Design review of a nanobody against a Riemerella anatipestifer T9SS protein

A lysine on a beta strand is the most distinctive residue of this site, a long, positively charged side chain close to a patch of valine, isoleucine and tyrosine and a short loop. It belongs to the T9SS type A sorting domain-containing protein of Riemerella anatipestifer, and the sequence used here may be a single domain of that protein. The binder is a nanobody (VHH), and residues are numbered sequentially along each chain rather than by an antibody scheme. All structures and outcomes here are computed predictions, and none comes from an assay.

Target sequence: MDDIVVTETTMSVSNINAKKINLVKNTVVDTQLLFGADADIKIYNVNGQLVKSAKVNNGEALNLSSLPKGVYIVSGEVNGEKVSQKIIKK

Starting nanobody: QVQLQESGGGLVQAGDSLRLSCAASGRTSSIQNVGWFRQAPGKEREFVAGIIWNIGFTHYADFVKGRFTISRDNVKNTVYLQMNSLKPEDTAVYYCAATDDPGVPRSASDFDYWGQGTQVTVSS

The predicted pose of the binder on its target:
């Protein structure tokens, strides 16, 4: 990622769309994954298999109790920025 | 556009190690995933390893069995494949590939940009 870039806020060399954007609020999940943004999200296991897909709003929780314990990747797009986050399902 | 350049291939003996490099240039800010694939003569291109660029998450094909490690250097826009305990069946052209798909891509059709490949030959 070598854009200098940008945002959607006031532009500066250090600012901009390069800011980290979080999709989920809790990266260690017992039963509920909490979202901090509106997004169409997908959740993948470590083998790249899609295990859940949902449309979520900021503040919404998604129940993951059916997923086995393990590492998952949650991906989505927030304000045009593509985001991936690792979560650990307990 | 993104350009990918592989290097580090060569002829080695079974049991040896090699490190492949993939240098990315051009409009690299959109890259979300980088992967290594390989293709032996007469076979389809198959997934070897992948890394999610911005979080460093790595994943591997089952045949790797801990012998290969993918890693990245964000400063150099370079991805590496460290290959240990090489076997004759690892002989192939190895390709670096990249995509702006933010998921966990593992199929060749999931990747948009490809390098030219580097030959790895493992003699017994």
């Amino acid at each position: 990622m070598d854009d200098i870039v940008v945002t959607e806020t006031t532009m500066s060399v250090s600012n901009i769309n390069a800011k980290k954007i979080n999709l989920v609020k809790n990266t260690v999940v017992d039963t509920q994954l909490l979202f901090g943004a509106d997004a169409d999200i997908k959740i993948y296991n470590v083998n790249g298999q899609l295990v859940k897909s949902a449309k979520v709003n900021n503040g919404e929780a998604l129940n993951l109790s059916s997923l086995p314990k393990g590492v998952y990747i949650v991906s989505g797009e927030v304000n045009g920025e593509k985001v991936s986050q690792k979560i650990i399902k307990k | 556009q993104v350009q990918l350049q592989e290097s580090g291939g060569g002829l080695v003996q079974a049991g040896d190690s090699l490190r492949l490099s993939c240098a990315a240039s051009g409009r690299t800010s959109s890259i979300q995933n980088v992967g290594w694939f390989r293709q032996a003569p007469g076979k389809e291109r198959e997934f070897v390893a992948g890394i999610i660029w911005n979080i460093g998450f790595t994943h591997y094909a089952d045949f790797v069995k801990g012998r290969f490690t993918i890693s990245r250097d964000n400063v150099k826009n370079t991805v590496y494949l460290q290959m240990n305990s090489l076997k004759p069946e690892d002989t192939a052209v190895y390709y670096c590939a990249a995509t702006d798909d933010p998921g966990v891509p593992r199929s060749a059709s999931d990747f948009d940009y490809w390098g030219q490949g580097t030959q790895v030959t493992v003699s017994s």

In the starting model, the binder's CDR3 runs from the lysine to the loop. Its D100 and P102 engage target K82, its V104 lies against target Y44, G48 and I73, and its R106 reaches target N47 and G48. From CDR2, I52 and F57 cover the hydrophobic surface around target I73, while Q32 of CDR1 leans on K82. Each variant is built from, and compared with, the working design, meaning the best one so far.

1. The edits P102->Y and R106->S change CDR3 in two places. Binder P102 rests on target K82 and forms a backbone hydrogen bond to S84, while binder R106 lies along target N47 and G48 and hydrogen bonds to the N47 backbone. The variant comes out behind in the prediction and is dropped. It has no reliable placement on the target. Tyrosine gives up proline's restraint on the loop, and serine lacks arginine's reach, so either edit could be responsible.

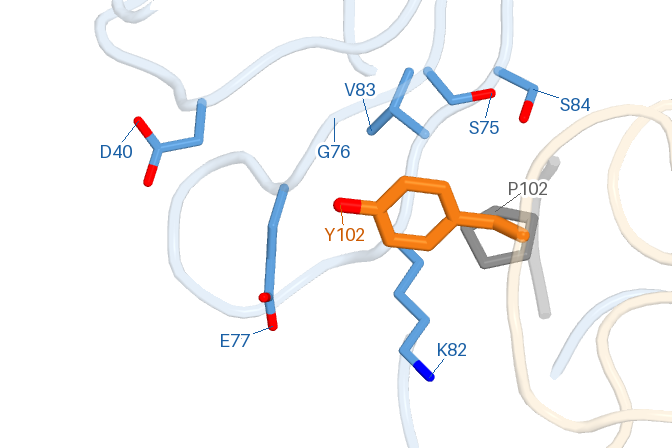
P102->Y near target S75, K82 and S84, with the old side chain in gray, the new one in orange and target residues in blue. Here and below, any dashes link polar atoms that lie close in one sampled model; a bond that most other predictions lack is treated as absent in the text.

2. V104->F puts an aromatic ring in CDR3, where the valine sits against target Y44, G48 and I73. In the prediction this comes out behind the working design, so valine stays. The model does not settle on a bound arrangement. A plausible reading is that the space between the target's strands and loop suits a compact branched side chain better than a ring.

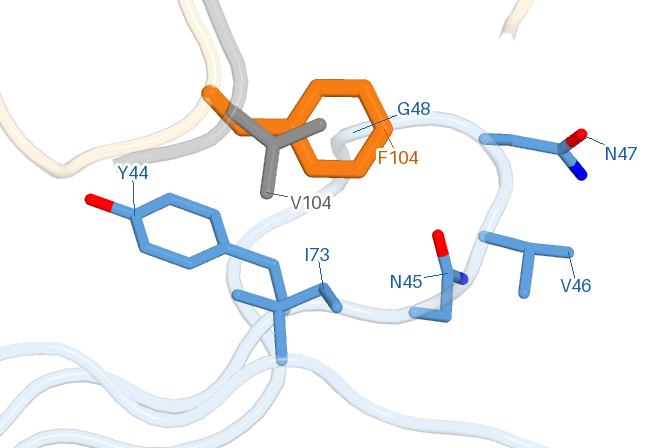
V104->F beside target Y44, G48 and I73.

3. F57->Y in CDR2 is paired with P102->D in CDR3. The phenylalanine covers target V46, V71, I73 and K86, and the proline meets target K82 and S84. Together the edits come out behind, and neither is kept. The predicted complex is too uncertain to read. Both edits bring polar groups to places where nonpolar side chains were packed, which may be costly, but this variant cannot separate their effects.

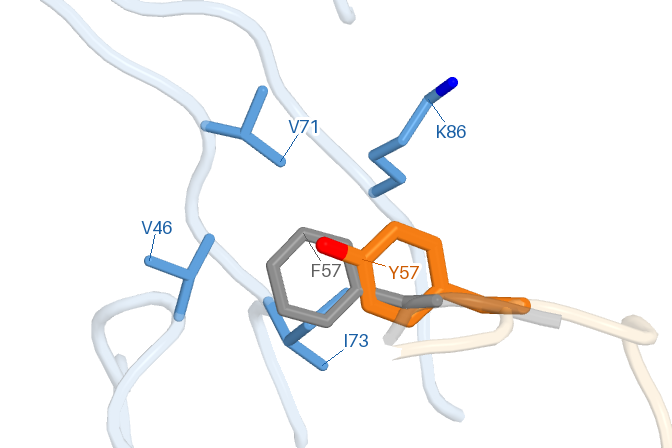
F57->Y among target V46, V71, I73 and K86.

4. F57->L replaces the binder's ring over target V46, V71, I73 and K86 with a smaller aliphatic side chain. The prediction puts it behind, and F57 remains. No dependable pose emerges. Since leucine is also hydrophobic, the result suggests that the size and flat face of phenylalanine matter on this patch, along with its nonpolar character.

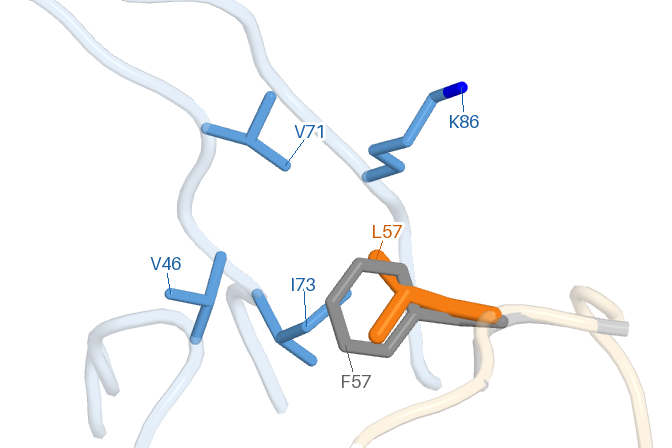
F57->L, with the variant laid onto the earlier design's pose, beside target V46, V71, I73 and K86.

5. S29->Q and I31->S both fall in CDR1. Binder S29 only grazes M1, D2 and D3 at the start of the target chain, and binder I31 has no lasting contact. The variant comes out about level in the prediction, leaving the working design unchanged. Neither new residue holds a contact, although the binder moves and its P102 now meets target S75. These two positions appear to contribute little to the interface.

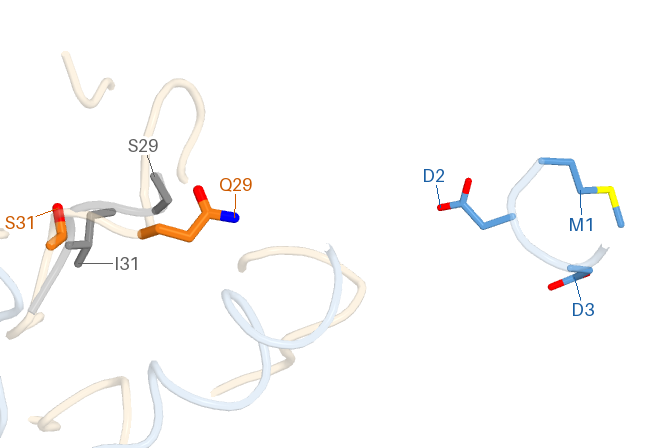
S29->Q and I31->S, shown with target M1, D2 and D3.

6. G56->D adds an acidic side chain in CDR2, next to binder F57, at a glycine that makes no consistent contact with the target. This variant comes out ahead in the prediction and becomes the working design. D56 has no consistent contact either, but the pose adjusts and binder P102 gains packing against target S75. That contact also appears in variant 5 without benefit, so the contacts do not explain the gain. One possibility is that replacing a flexible glycine steadies CDR2.

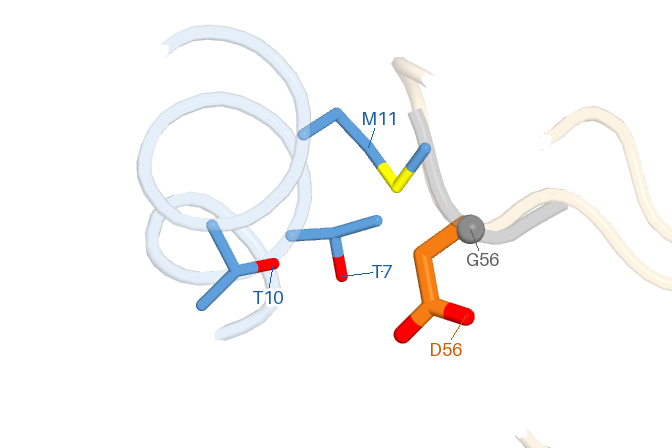
G56->D, with the old binder laid onto the new pose, shown with target T7, T10 and M11.

7. R106->L exchanges a charged CDR3 side chain for a hydrophobic one. In the working design, the arginine lies against target N47 and hydrogen bonds to its backbone. The variant comes out far behind and is set aside. In the altered pose, leucine touches target G48 but loses the interactions with N47. Its side chain cannot donate a hydrogen bond, and nonpolar packing seems a poor substitute at this loop.

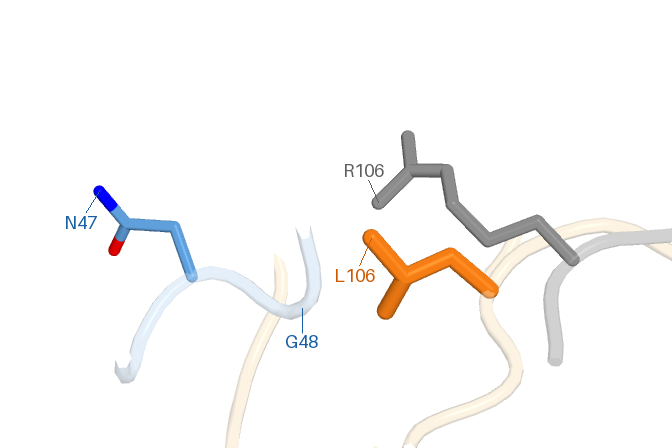
R106->L next to target N47 and G48.

8. N54->L in CDR2 comes with D100->Q in CDR3. The asparagine has no regular partner on the target, whereas the aspartate forms a salt bridge with target K82. The prediction places the pair far behind, and both are discarded. There is no trustworthy pose to inspect. Losing the negative charge opposite K82 is the likelier cause, though a cost from the new leucine cannot be excluded.

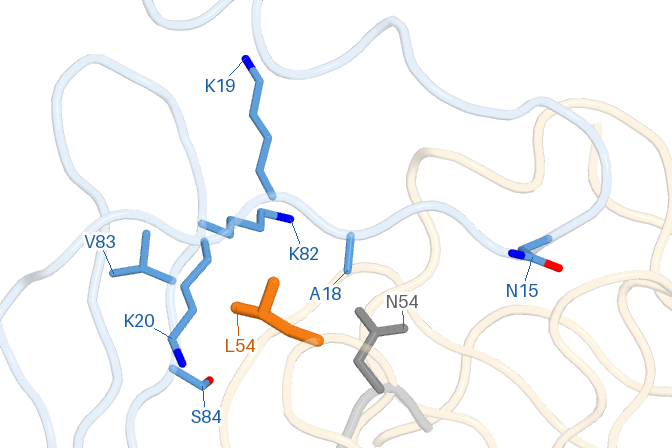
N54->L, shown with target residues including K19, K20, K82 and S84.

9. Q32->Y and G103->I add bulk to CDR1 and CDR3. Binder Q32 leans on target K82, and binder G103 brushes target Y44 and S75. The result is far behind the working design, which keeps both original residues. The model cannot place this variant with confidence. Isoleucine may crowd the target or distort the loop between binder P102 and V104, and tyrosine may fit poorly beside the lysine, but neither edit is tested alone.

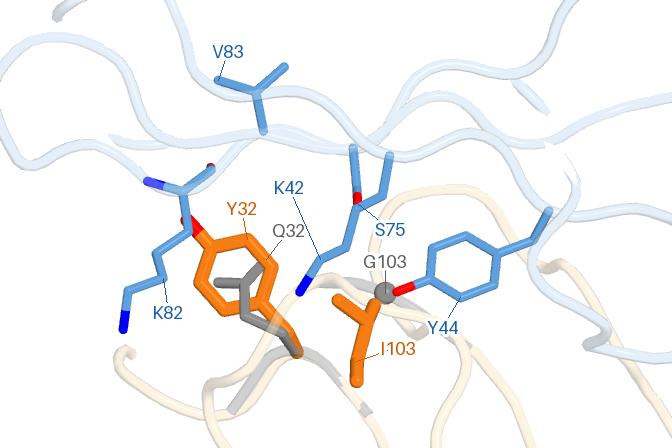
Q32->Y and G103->I, with the variant laid onto the earlier design's pose, near target Y44, S75 and K82.

10. V104->F is made again, now in the design carrying D56, where the valine still contacts target Y44, G48 and I73. It comes out far behind in the prediction, and valine is retained. This time a pose is available, in which the ring keeps the valine's partners and also reaches target V46 and N47 as the binder shifts. Touching more of the target need not mean fitting it better. As in variant 2, the ring is probably too large for the position.

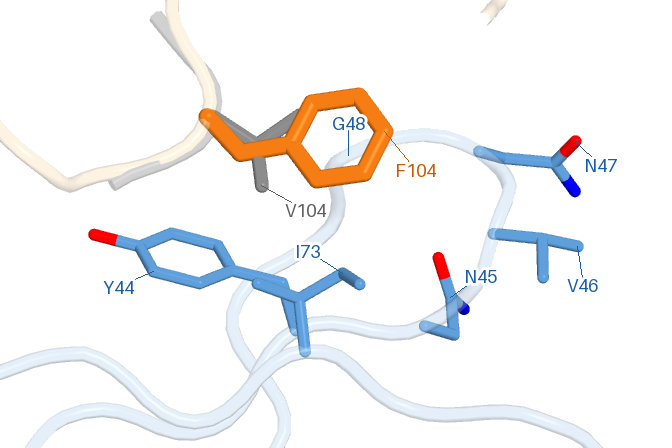
V104->F against target Y44, V46, N47, G48 and I73.

11. R106->K keeps the positive charge at the CDR3 position that packs against target N47 and bonds to its backbone. Lysine comes out behind arginine in the prediction and is not adopted. The pose moves, and the hydrogen bond survives while the packing against N47 is lost. The setback is smaller than with leucine, which suggests that a donor supplies part of what this loop needs and arginine's broad, flat guanidinium group supplies more.

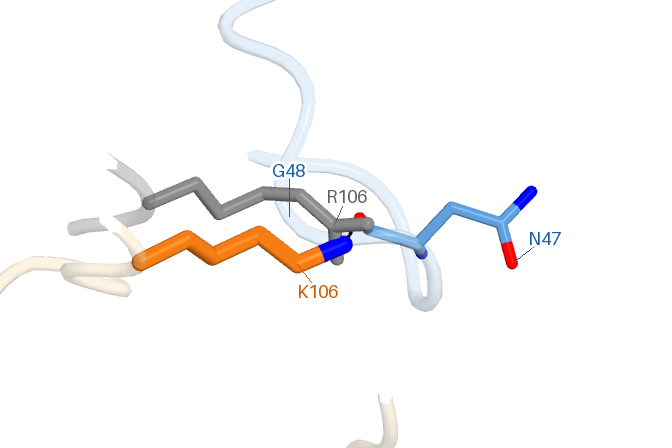
R106->K next to target N47 and G48.

12. F57->Y, now on its own, adds a hydroxyl to the binder ring that covers target V46, V71 and I73. The variant falls far behind in the prediction, so phenylalanine stays. No credible bound arrangement is found. The hydroxyl may be forced against nonpolar surface without a hydrogen bond partner, or may simply lack room. Taken with the leucine result, this points to a patch that is selective for both shape and polarity.

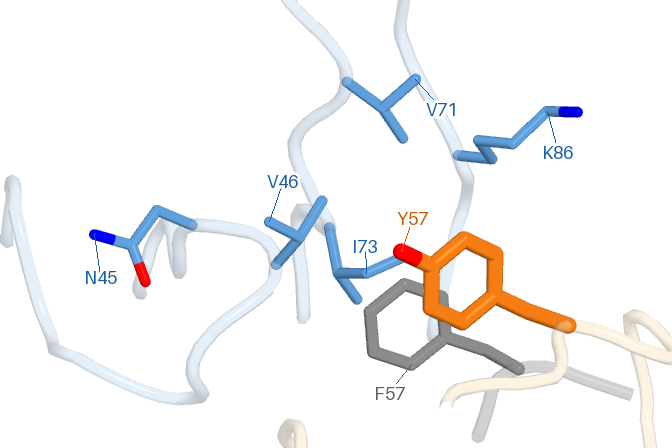
F57->Y, shown with target N45, V46, V71, I73 and K86.

13. Q32->K in CDR1 and D110->A in CDR3 both make the binder more positive. The glutamine rests against target K82, and the aspartate has no persistent target contact. The pair comes out ahead in the prediction, and both edits enter the working design. K32 still packs against K82, A110 makes no stable contact, and in the shifted pose binder D100 adds packing to its salt bridge with K82. Two lysines can touch through their hydrocarbon stems while their charges point apart, which may be why K32 is tolerated. A closer fit around K82 could explain the gain, but neither edit can be credited separately.

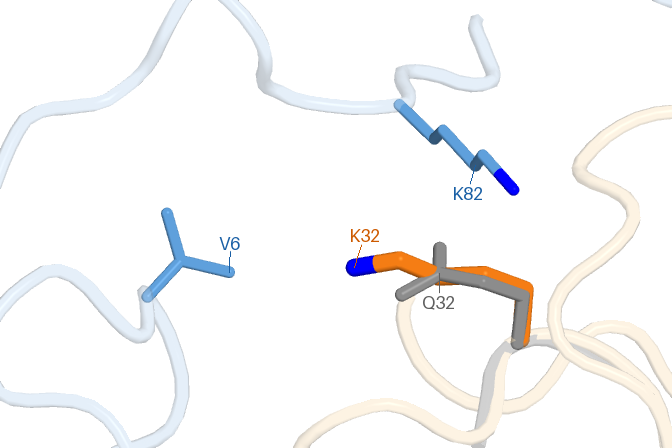
Q32->K, with the old binder laid onto the new pose, near target V6 and K82.

14. H59->I in CDR2 is combined with D100->N in CDR3. The histidine makes only glancing contact with target V46, while the aspartate both packs and pairs its charge with target K82. This variant comes out far behind and is not carried forward. Its position on the target is unresolved. Asparagine has nearly the shape of aspartate without the charge, so the result echoes variant 8 in implicating the salt bridge, although a second edit clouds each case.

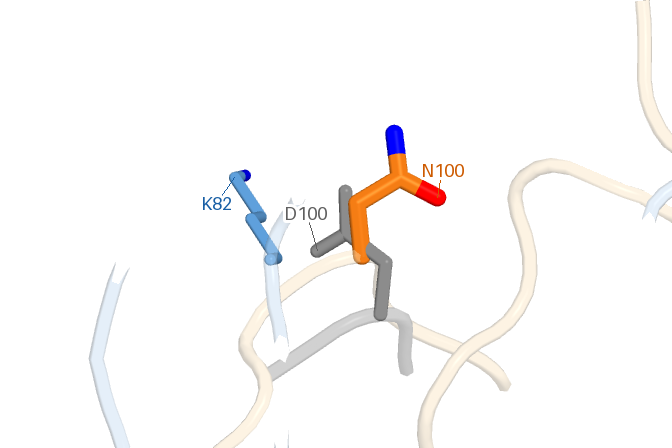
D100->N opposite target K82.

15. D100->E lengthens by one methylene the binder side chain that packs and forms a salt bridge with target K82. The prediction has it behind the working design, and aspartate is kept. Glutamate preserves the salt bridge, but the pose changes and its packing against the lysine disappears. The loss is milder than in the variants with a neutral residue here, suggesting that charge matters most and that the shorter acid gives the better geometry.

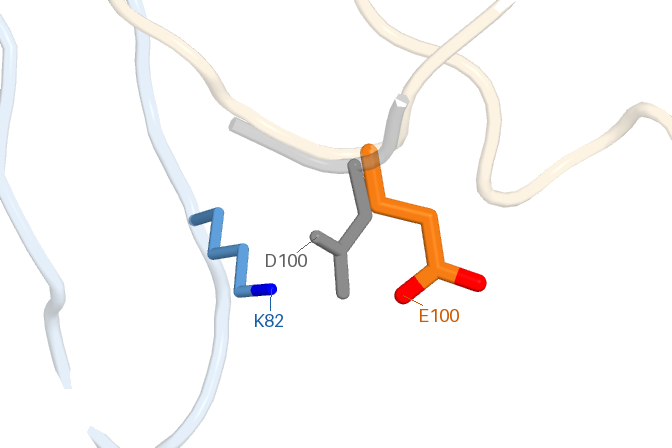
D100->E opposite target K82.

16. I52->F places an aromatic ring in CDR2, where the isoleucine contacts target I73. It comes out ahead in the prediction and joins the working design. F52 keeps the I73 contact and extends to target S84. As the pose adjusts, binder D56 gains a backbone hydrogen bond to target K86, and binder F57 regains contact with target V71. The ring probably fills available space across the strands, helping CDR2 to seat against them.

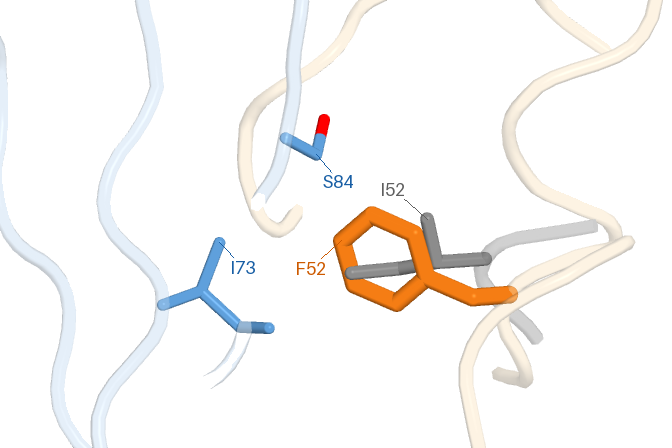
I52->F beside target I73 and S84.

The best design overall is variant 16, which carries Q32->K, I52->F, G56->D and D110->A. It comes out far ahead of the starting nanobody in the prediction, and its interface is modelled with confidence.

Final nanobody: QVQLQESGGGLVQAGDSLRLSCAASGRTSSIKNVGWFRQAPGKEREFVAGIFWNIDFTHYADFVKGRFTISRDNVKNTVYLQMNSLKPEDTAVYYCAATDDPGVPRSASAFDYWGQGTQVTVSS

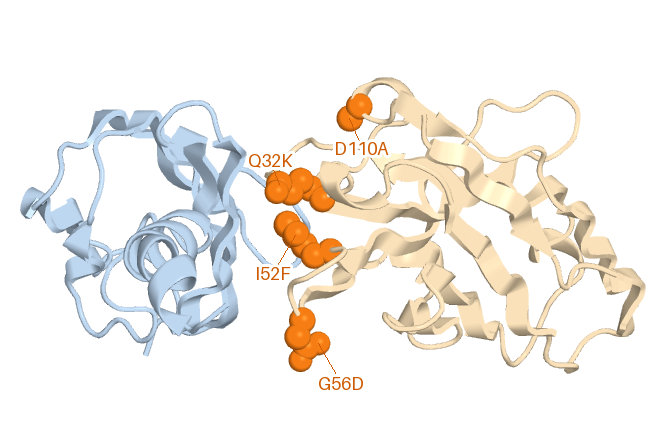
The whole final complex, with the target in pale blue, the binder in pale orange and the side chains that differ from the start as orange spheres.

On the hydrophobic surface around target I73, the predictions favor nonpolar side chains sized to each position. Phenylalanine is preferred to isoleucine at binder position 52, where it spans target I73 and S84, and to both leucine and tyrosine at position 57, where it covers target V46, V71 and I73. Binder position 104, against target Y44, G48 and I73, does better with a small valine. In the final model, binder I55 also lies against target S84 and K86, though no variant tests it.

At the polar parts of the site, the predictions favor a short acid at binder position 100 to pair with target K82, and arginine at 106 to bond and pack with the loop at target N47. Binder P102, which contacts target S75, K82 and S84, and its neighbor G103 are sensible to keep, although they are changed only alongside other edits. Aspartate at binder position 56 is favored, perhaps through an effect on the loop, and K32 and A110 are supported only as a pair. The changes to avoid, on these predictions, are neutralizing or lengthening the binder's D100, replacing R106 with a shorter or nonpolar side chain, shrinking F57 or giving it a hydroxyl, and putting a bulky ring at 104.